User: The target is the 16S rRNA (guanine(966)-N(2))-methyltransferase RsmD from Rhodobacterales.

Target sequence: MRVIGGTLKGRRLSSIKAEDNMINLRPTGDRVKENLFNILLGGKFEIKIEQARILDIFAGTGALGIEAISRGGKSCTFVEKNKSCLKILNANISSFNIKDQTSIKILDATEMPLNFDEAFNLVFLDPPYRRSLGESAIRSALASNWLSDNALVVLEEGEKKNYLEGFSLEDVRKYGDTILHFFRKVPD

Starting antibody Fv, with heavy and light chains each numbered sequentially: VH: EVQLQESGPGLVQPSQSLSITCTVSGFSPTRPLDHWVRQSPGKGLEWLGVINNYGKPQYNAAFISRLSISKDNSKSQVFFKMNSLQTNDTAIYFCVRYDGNTGGHEYWGQGTLVTVSA VL: DVLMTQTPLSLPVSLGDQASISCRSSQTLVNNNGNNLLEWYLQKPGQSPKLLIYKVSNLASGVPDRFSGSGSGTDFTLKISRVEAADLGVYYCFQILFKSLTFGGGTKLEIK

The predicted pose of the binder on its target:
């Protein structure tokens, strides 16, 4: 997997070991990531990437958050608890010299602590497929003040998710076995 | 203007429970964080815990075993309960409301003195 | 827990003097955006504490501009350019980055 666009374009992410991934077809990850950022930067969701407060939940290697920084994002917070993923994530951040733009939260995304910091308005989740972990993490982030009003939440899943309380589903895009959901947090 | 008023018992015997109600009136921030802070002669200001706009609490680790914070948004009330009081829990107890979206706006109650004495 | 150490414990001044109060944290207070989550409070005699400064250097509403805050990481300073009688009281720093939030021990600003 590589950075597709922006200031880090063409640079490779560290090797990924497939562990509990229900889908082993990671060669399409670059295509899905390219399509995602084309949609985000295309104006439909009114995202100003340079002003976005970005959260990457189930960060893994950091592929989505690092791409967002490469595309002009000011900063990204990564949530990850798996030690092997954290090692790879730290290696990528160091290799790309973006440590001053990143923060890593070592915690369970389904049991988030209260957020006393500024909330996030662009959120990526790439959980293990078909385990409802994405929904649980989104509910936890909402309940703990991690999401700003009108936050755009992008959920990558292997199956379609039609409903999340507190959100409007603004778009769904399918790319092979991957489904991207674009949820907007309804203002309180 | 937001106003907070603590209502508590004043005097509590050792080993008993303390309950304080914070009643909030006036125009509030959109995403309030309601904190509890106490002030004692030997320890100055001490943060006890917080509850967010959705009713999720978070506690100072030193108090987590005996502290419970809850709220009723329909009544604009925040509830503080602390068990197993001892004489060193004698303090002025404050409720404090912060704007959870931005810093720079906070509202303090006048505080309520709680004396723990046999 | 994050230890917050204030110096000095007592700061006698004459009206019109500059005043400087130090706060040191046992761990860095830098958040995910590079901001330091450090606040300053003033408690005047007989009153509840009041927020002066948030995120190190931002003045709270209604706070005069003779107050300023600075610092980063573990070392922070509150300055008053010209002390007035209304500034007397106890100053506290407060960190909000960690799960248990903590106040400093306080600095009493007093005459003479």
């Amino acid at each position: 997997m590589r950075v597709i666009g922006g200031t880090l374009k063409g640079r490779r992410l560290s090797s990924i070991k497939a562990e509990d991934n229900m889908i082993n077809l990671r060669p399409t990850g670059d295509r899905v990531k390219e399509n995602l950022f084309n949609i985000l930067l295309g104006g439909k969701f009114e995202i100003k990437i340079e002003q976005a407060r970005i959260l990457d939940i189930f960060a893994g290697t950091g592929a989505l958050g690092i791409e967002a920084i490469s595309r002009g994002g000011k900063s990204c917070t990564f949530v990850e608890k798996n030690k092997s993923c954290l090692k790879i994530l730290n290696a990528n951040i160091s290799s790309f010299n973006i440590k001053d733009q990143t923060s890593i939260k070592i915690l369970d995304a389904t049991e988030m602590p209260l957020n006393f910091d500024e909330a996030f308005n662009l959120v990526f989740l790439d959980p293990p497929y078909r385990r409802s972990l994405g929904e649980s993490a989104i509910r936890s982030a909402l309940a703990s003040n991690w999401l700003s009003d009108n936050a755009l939440v992008v959920l990558e899943e292997g199956e379609k998710k039609n409903y999340l309380e507190g959100f409007s589903l603004e778009d769904v895009r399918k790319y092979g076995d991957t489904i991207l959901h674009f949820f907007r947090k309804v203002p309180d | 203007e937001v106003q907070l008023q603590e209502s508590g018992p004043g005097l509590v015997q050792p080993s008993q429970s303390l309950s304080i109600t914070c009643t909030v009136s006036g125009f509030s921030p959109t995403r309030p964080l309601d904190h509890w802070v106490r002030q004692s002669p030997g320890k100055g200001l001490e943060w006890l815990g917080v509850i967010n706009n959705y009713g999720k609490p978070q506690y100072n680790a030193a108090f987590i075993s005996r502290l419970s914070i809850s709220k009723d948004n329909s009544k604009s009330q925040v509830f503080f309960k602390m068990n197993s009081l001892q004489t060193n829990d004698t303090a002025i107890y404050f409720c404090v409301r912060y704007d959870g979206n931005t810093g720079g706006h906070e509202y303090w109650g006048q505080g309520t003195l709680v004396t723990v004495s046999a | 827990d994050v230890l917050m150490t204030q110096t000095p414990l007592s700061l006698p001044v004459s009206l019109g003097d500059q005043a400087s109060i130090s706060c040191r944290s046992s761990q860095t207070l830098v958040n995910n955006n590079g901001n330091n989550l450090l606040e300053w409070y003033l408690q005047k005699p007989g009153q509840s504490p009041k927020l002066l400064i948030y995120k190190v250097s931002n003045l709270a509403s209604g706070v005069p501009d003779r107050f300023s805050g600075s610092g980063s990481g573990t070392d922070f300073t509150l300055k008053i350019s010209r002390v007035e009688a209304a500034d007397l009281g106890v100053y506290y720093c407060f960190q909000i980055l960690f799960k248990s939030l903590t106040f400093g021990g306080g600095t009493k600003l007093e005459i003479k």

Advisor: Every structure and every change in binding described here is a computed prediction, not a measurement.

User: What happens in the first trial, Y to T at position 54 of the heavy chain?

Advisor: Predicted binding is much weaker. Heavy Y54, in CDR-H2, rests against target A143 and D188 and hydrogen bonds to D188. Threonine stays against A143 and bonds to its backbone, but loses D188, probably for lack of reach. Nearby, heavy N53 loses its bond to target N145, and heavy R31 switches from the target backbone at L147 to that at N145. The starting design remains the parent.

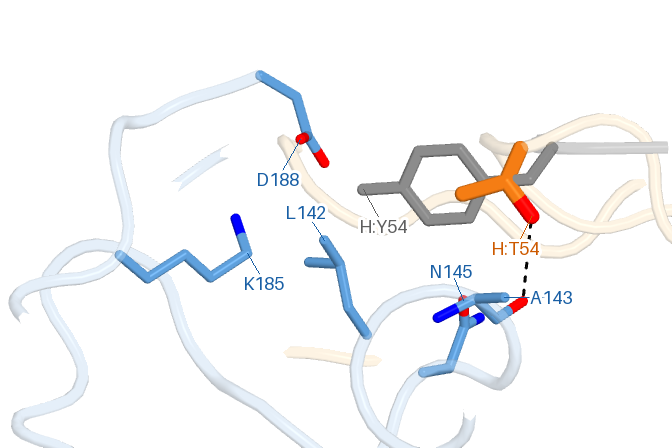
Heavy Y to T at position 54, with the old side chain gray, the new one orange, and target residues including A143, N145 and D188 blue. Dashes in these pictures mark polar contacts in a single prediction; some don't hold up in repeat predictions, and the text doesn't count them.

User: And K to Y at heavy position 56?

Advisor: This also gives far weaker predicted binding. Heavy K56, in the same loop, lies along target L114 and hydrogen bonds to S144 and the M112 backbone. The variant has no reliable bound structure, so its contacts are unknown. A rigid ring probably cannot copy a flexible chain with a charged, hydrogen-donating tip.

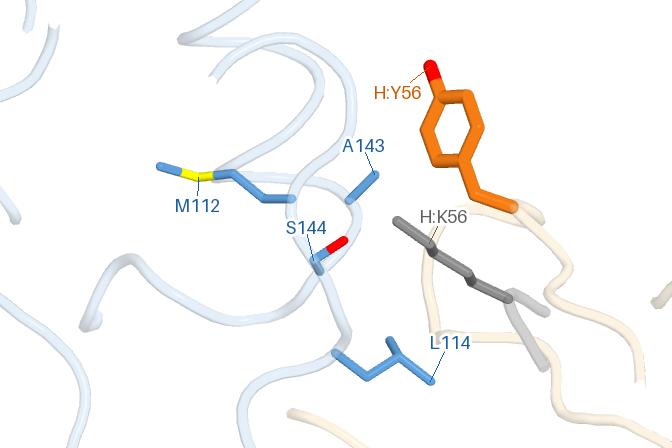
Heavy K to Y at position 56, with target M112, L114 and S144.

User: What does N to L at heavy position 52 do?

Advisor: It weakens predicted binding sharply. Heavy N52, also in CDR-H2, sits against target L114 and N145 and hydrogen bonds to N145 and the A143 backbone. Leucine has a similar shape but no polar group to make those bonds, which may be why the complex cannot be modelled with confidence.

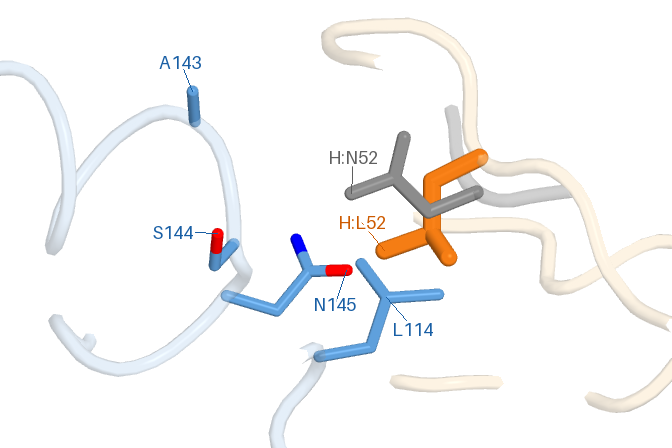
Heavy N to L at position 52, laid onto the parent's pose, with target L114, A143 and N145.

User: Back at heavy position 56, how does K to V fare?

Advisor: Predicted binding is far weaker, and the placement on the target is uncertain. Valine is hydrophobic, but its short side chain cannot bond to target M112 or S144. With both a large and a small replacement faring badly, lysine's reach and amino group look like the important features.

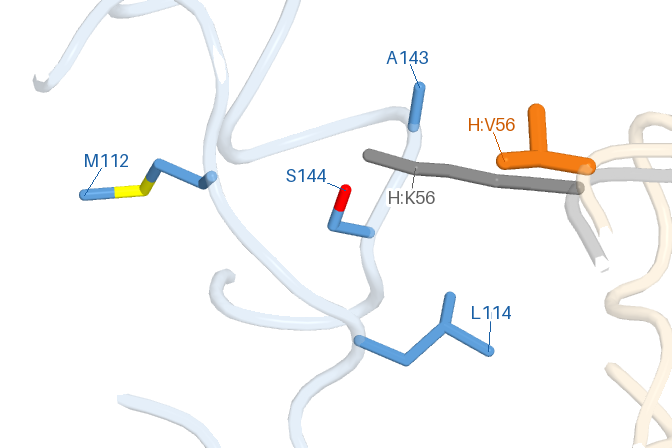
Heavy K to V at position 56, laid onto the parent's pose, with target M112, L114 and S144.

User: Next is N to Y at heavy position 53.

Advisor: The mutation leaves predicted binding much weaker. Heavy N53, in CDR-H2, hydrogen bonds to target N145. No trustworthy arrangement emerges with tyrosine, so I can only infer that its bulky ring is a poor substitute for the amide.

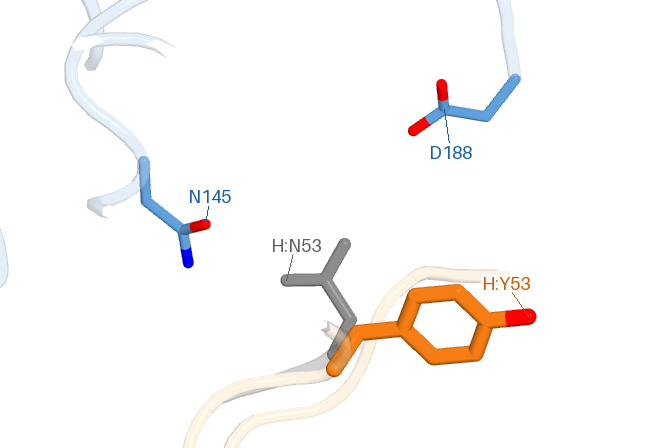
Heavy N to Y at position 53, with target N145 and D188.

User: What about G to S at position 34 of the light chain?

Advisor: Predicted binding is stronger, and this variant becomes the parent. Neither residue at this CDR-L1 position has a lasting contact with the target, but the antibody shifts. Heavy H35 and light L37 come to rest on target F116, and light K55 gains a salt bridge to D117. In exchange, light N31 leaves target D117 and light N32 loses its bond to T77. Serine allows fewer backbone shapes than glycine, so it may act indirectly by reshaping the loop.

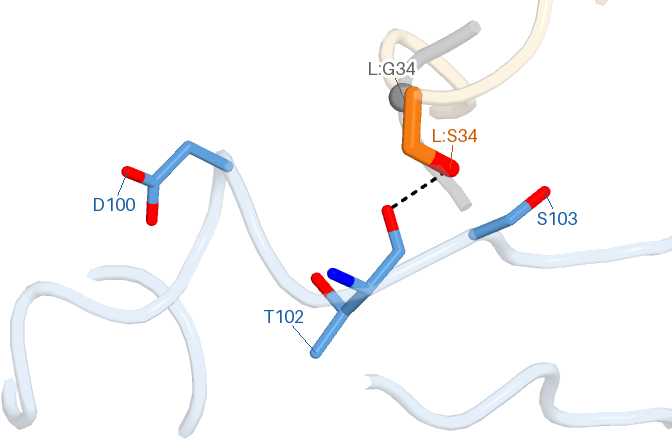
Light G to S at position 34, with the old binder laid onto the new pose, near target D100, T102 and S103.

User: On that parent, what comes of Y to V at heavy position 54?

Advisor: Weaker predicted binding. Valine still touches target A143 but gives up the contact and hydrogen bond with D188. Threonine loses D188 too, which suggests that this position needs both length and a polar tip.

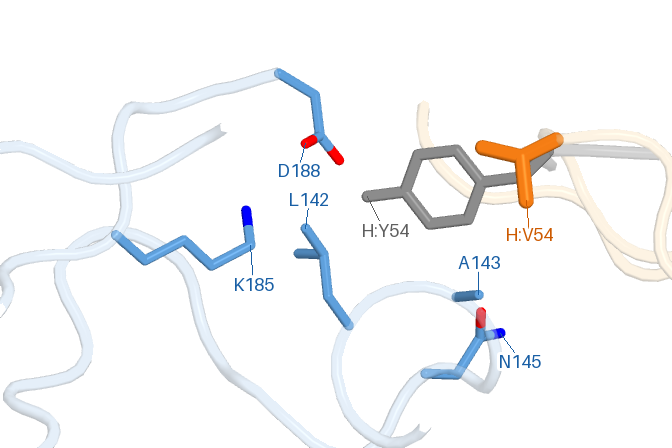
Heavy Y to V at position 54, with target A143 and D188.

User: How about V to L at heavy position 50?

Advisor: Predicted binding becomes much weaker. Heavy V50, at the start of CDR-H2, presses against the ring of target F116. Leucine is also hydrophobic, yet the variant cannot be placed with any certainty. The space may be too tight for an extra carbon and different branching.

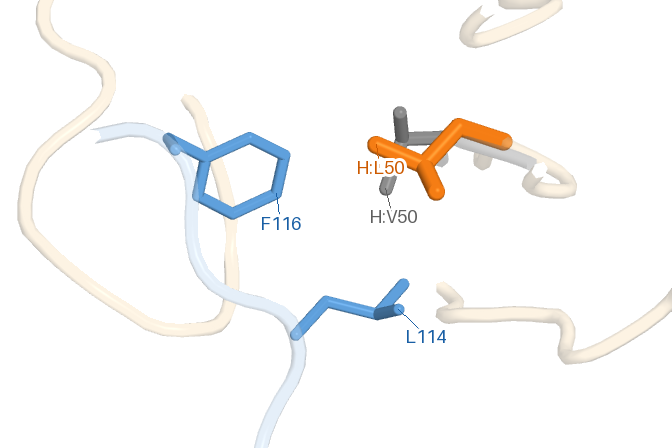
Heavy V to L at position 50, with target L114 and F116.

User: And L to Y at light position 101?

Advisor: Here predicted binding is far weaker. Light L101, in CDR-L3, also touches target F116. Tyrosine keeps that contact, but heavy H35 loses F116, and light L37 loses both F116 and D117. The larger ring seems to crowd its neighbors away from the target.

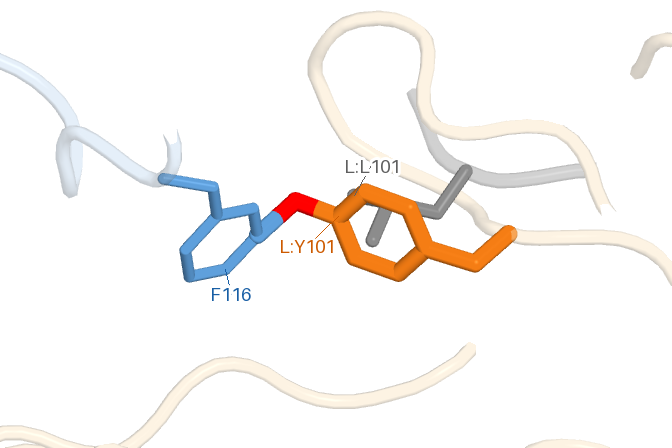
Light L to Y at position 101, with target F116.

User: What if the mutation at light position 101 is L to I?

Advisor: Predicted binding is about the same, and the parent keeps leucine. Isoleucine has no persistent target contact, and heavy H35 also slips off target F116. Those contacts appear dispensable, so tyrosine's penalty more likely reflects its bulk or the displacement of light L37.

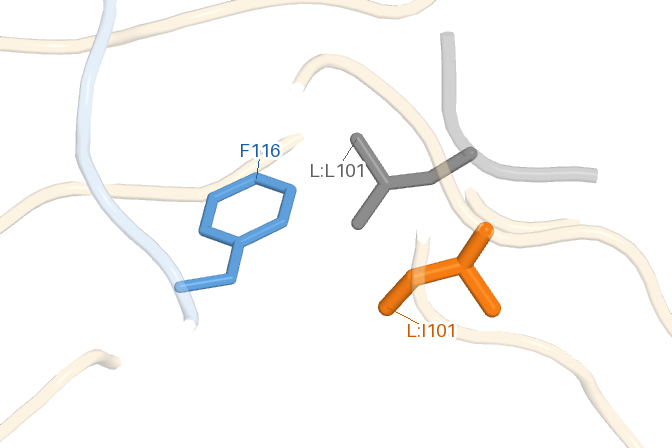
Light L to I at position 101, with target F116.

User: What follows from Q to T at heavy position 58?

Advisor: The result is much weaker predicted binding. Heavy Q58, in CDR-H2, lies against target L114 and F116 and hydrogen bonds to the L114 backbone. Threonine is polar too, but shorter and branched near the backbone, so it may fit this spot poorly. The modelled complex is too uncertain to show what is lost.

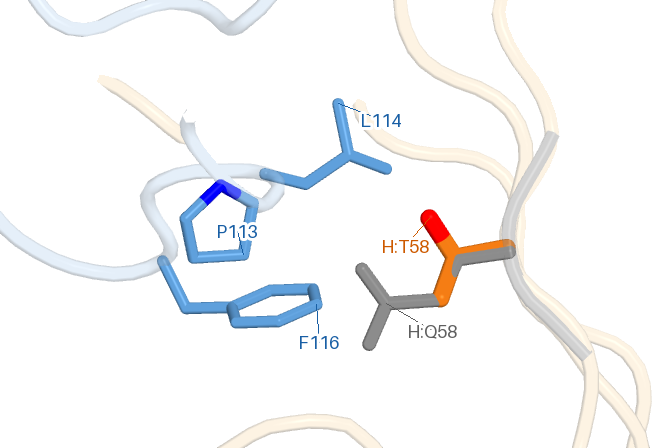
Heavy Q to T at position 58, laid onto the parent's pose, with target P113, L114 and F116.

User: How does N to Q at heavy position 53 turn out?

Advisor: It makes predicted binding stronger, and it joins light S34 in the parent. Glutamine hydrogen bonds to target N145 just as asparagine does, so the contacts alone do not explain the gain. Unlike tyrosine, it preserves the amide, and its extra carbon may let that group settle at a better angle.

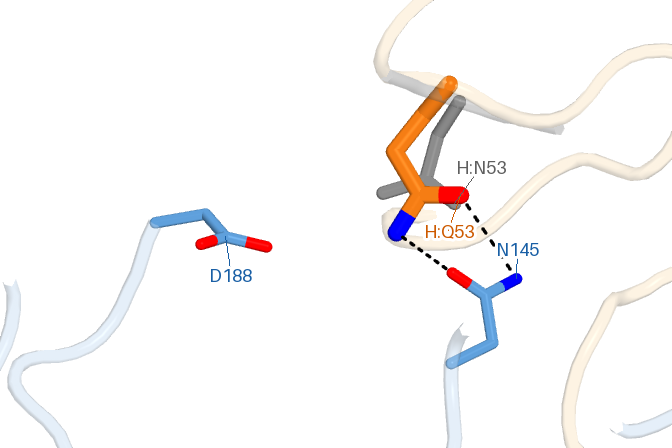
Heavy N to Q at position 53, with target N145 and D188.

User: And the same mutation next door, N to Q at heavy position 52?

Advisor: Predicted binding is far weaker, with no dependable structure for the complex. Heavy N52 fits among target L114, A143 and N145, and a longer side chain probably pushes the amide past its partners. Together with the leucine trial, this suggests that both length and polarity matter here.

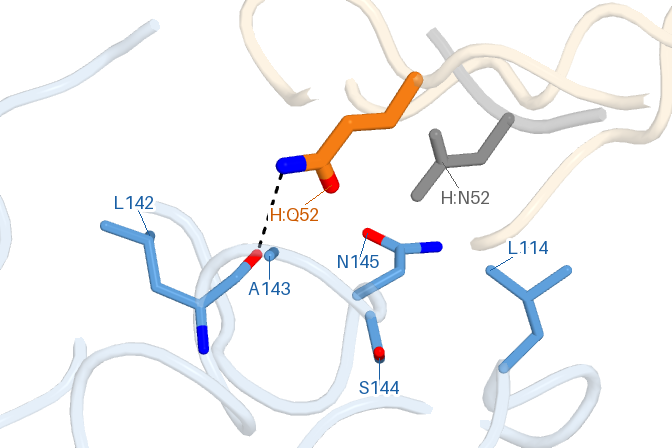
Heavy N to Q at position 52, with target L114, A143 and N145.

User: What does I to L at light position 96 change?

Advisor: Predicted binding is essentially unchanged, so the parent stays. Both side chains at this CDR-L3 position touch target F116, as suits hydrophobic residues of equal size. Light F98 loses contact with target L107 and P113 at no evident cost.

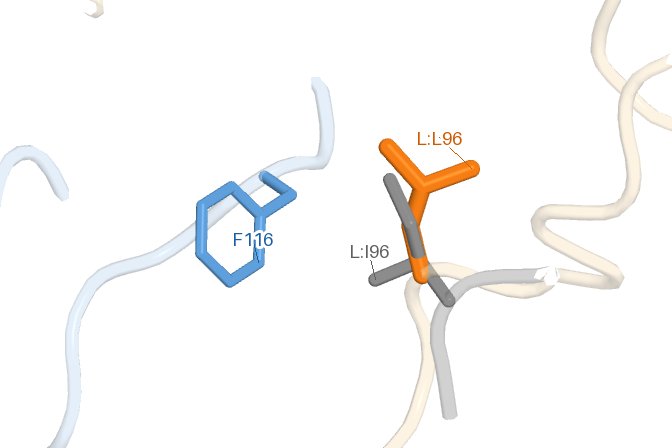
Light I to L at position 96, with target F116.

User: What about P to Y at heavy position 32?

Advisor: It makes no clear difference to predicted binding and is not kept. Heavy P32, in CDR-H1, has no regular target contact, whereas tyrosine bonds to target N145 through its own backbone. Heavy T30 gains a bond to target D149, and heavy Q58 trades L114 for F116. Meanwhile light K99 leaves target P113, and light K55 comes near the like charge of target R53. These gains and losses may cancel.

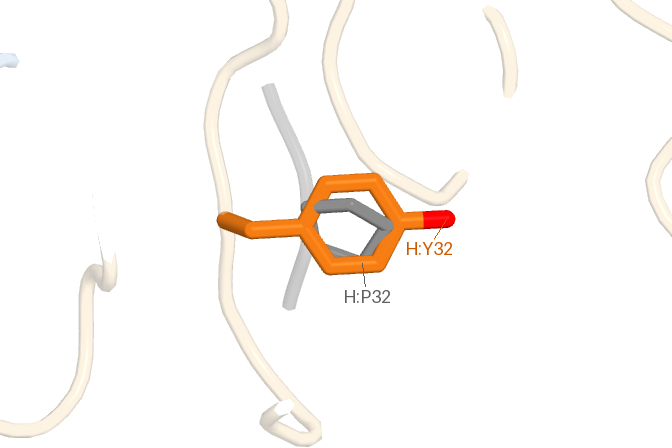
Heavy P to Y at position 32, with no target residue close enough to draw.

User: And P to T at heavy position 57?

Advisor: Predicted binding stays about level, and the parent is retained. Either residue at this CDR-H2 position only grazes target L114. Heavy Q58 again loses its contact and bond with target L114, and light K99 leaves P113. That such losses are tolerated suggests the penalty for threonine at heavy 58 involves more than losing L114.

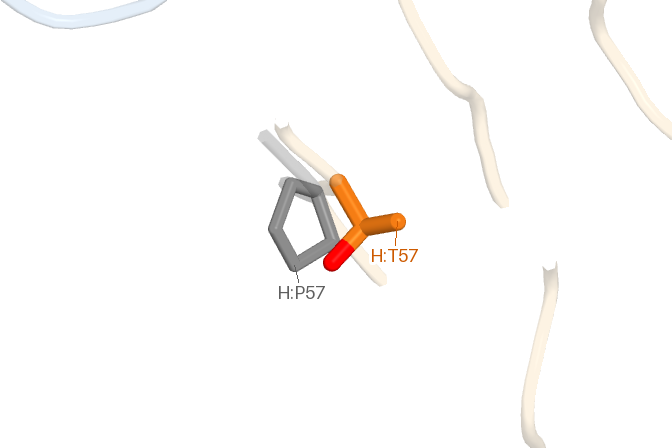
Heavy P to T at position 57, with no target residue close enough to draw.

User: What happens with H to T at heavy position 105?

Advisor: There is no real change in predicted binding, and the mutation is not carried forward. Neither side chain at this CDR-H3 position engages the target consistently, which likely explains the tolerance. Light F98 loses its contact with target P113.

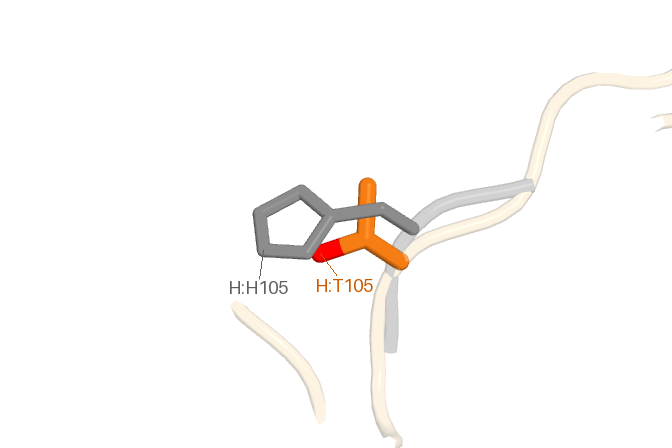
Heavy H to T at position 105, with no target residue close enough to draw.

User: Which design is best overall?

Advisor: The one carrying G to S at light position 34 and N to Q at heavy position 53. Its predicted binding is much stronger than the starting design's, and its interface is modelled with confidence.

Final sequence: VH: EVQLQESGPGLVQPSQSLSITCTVSGFSPTRPLDHWVRQSPGKGLEWLGVINQYGKPQYNAAFISRLSISKDNSKSQVFFKMNSLQTNDTAIYFCVRYDGNTGGHEYWGQGTLVTVSA VL: DVLMTQTPLSLPVSLGDQASISCRSSQTLVNNNSNNLLEWYLQKPGQSPKLLIYKVSNLASGVPDRFSGSGSGTDFTLKISRVEAADLGVYYCFQILFKSLTFGGGTKLEIK

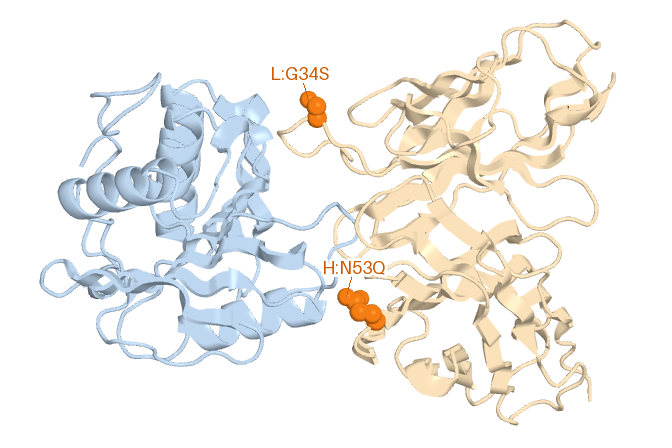
The whole final complex, with the target pale blue, the binder pale orange, and the side chains that differ from the start as orange spheres.

User: So what does this target want from a binder?

Advisor: The predictions favor a precisely fitted, polar CDR-H2. That means a short amide at heavy 52 for target A143 and N145, and a longer amide at heavy 53 for N145. Tyrosine at heavy 54 reaches target D188, lysine at heavy 56 bonds to M112 and S144, and glutamine at heavy 58 lies beside L114.

They also favor modestly sized side chains around target F116: heavy L33, H35 and V50, with leucine or isoleucine at light 96 and 101. Serine is preferred to glycine at light 34, apparently for a pose that pairs light K55 with target D117. Heavy 32, 57 and 105 tolerate the replacements tried, without benefit.

The changes to avoid, by these predictions, are extra bulk at heavy 50 or light 101, tyrosine at heavy 53 or 56, shorter side chains at heavy 54, 56 or 58, and a longer or nonpolar one at heavy 52.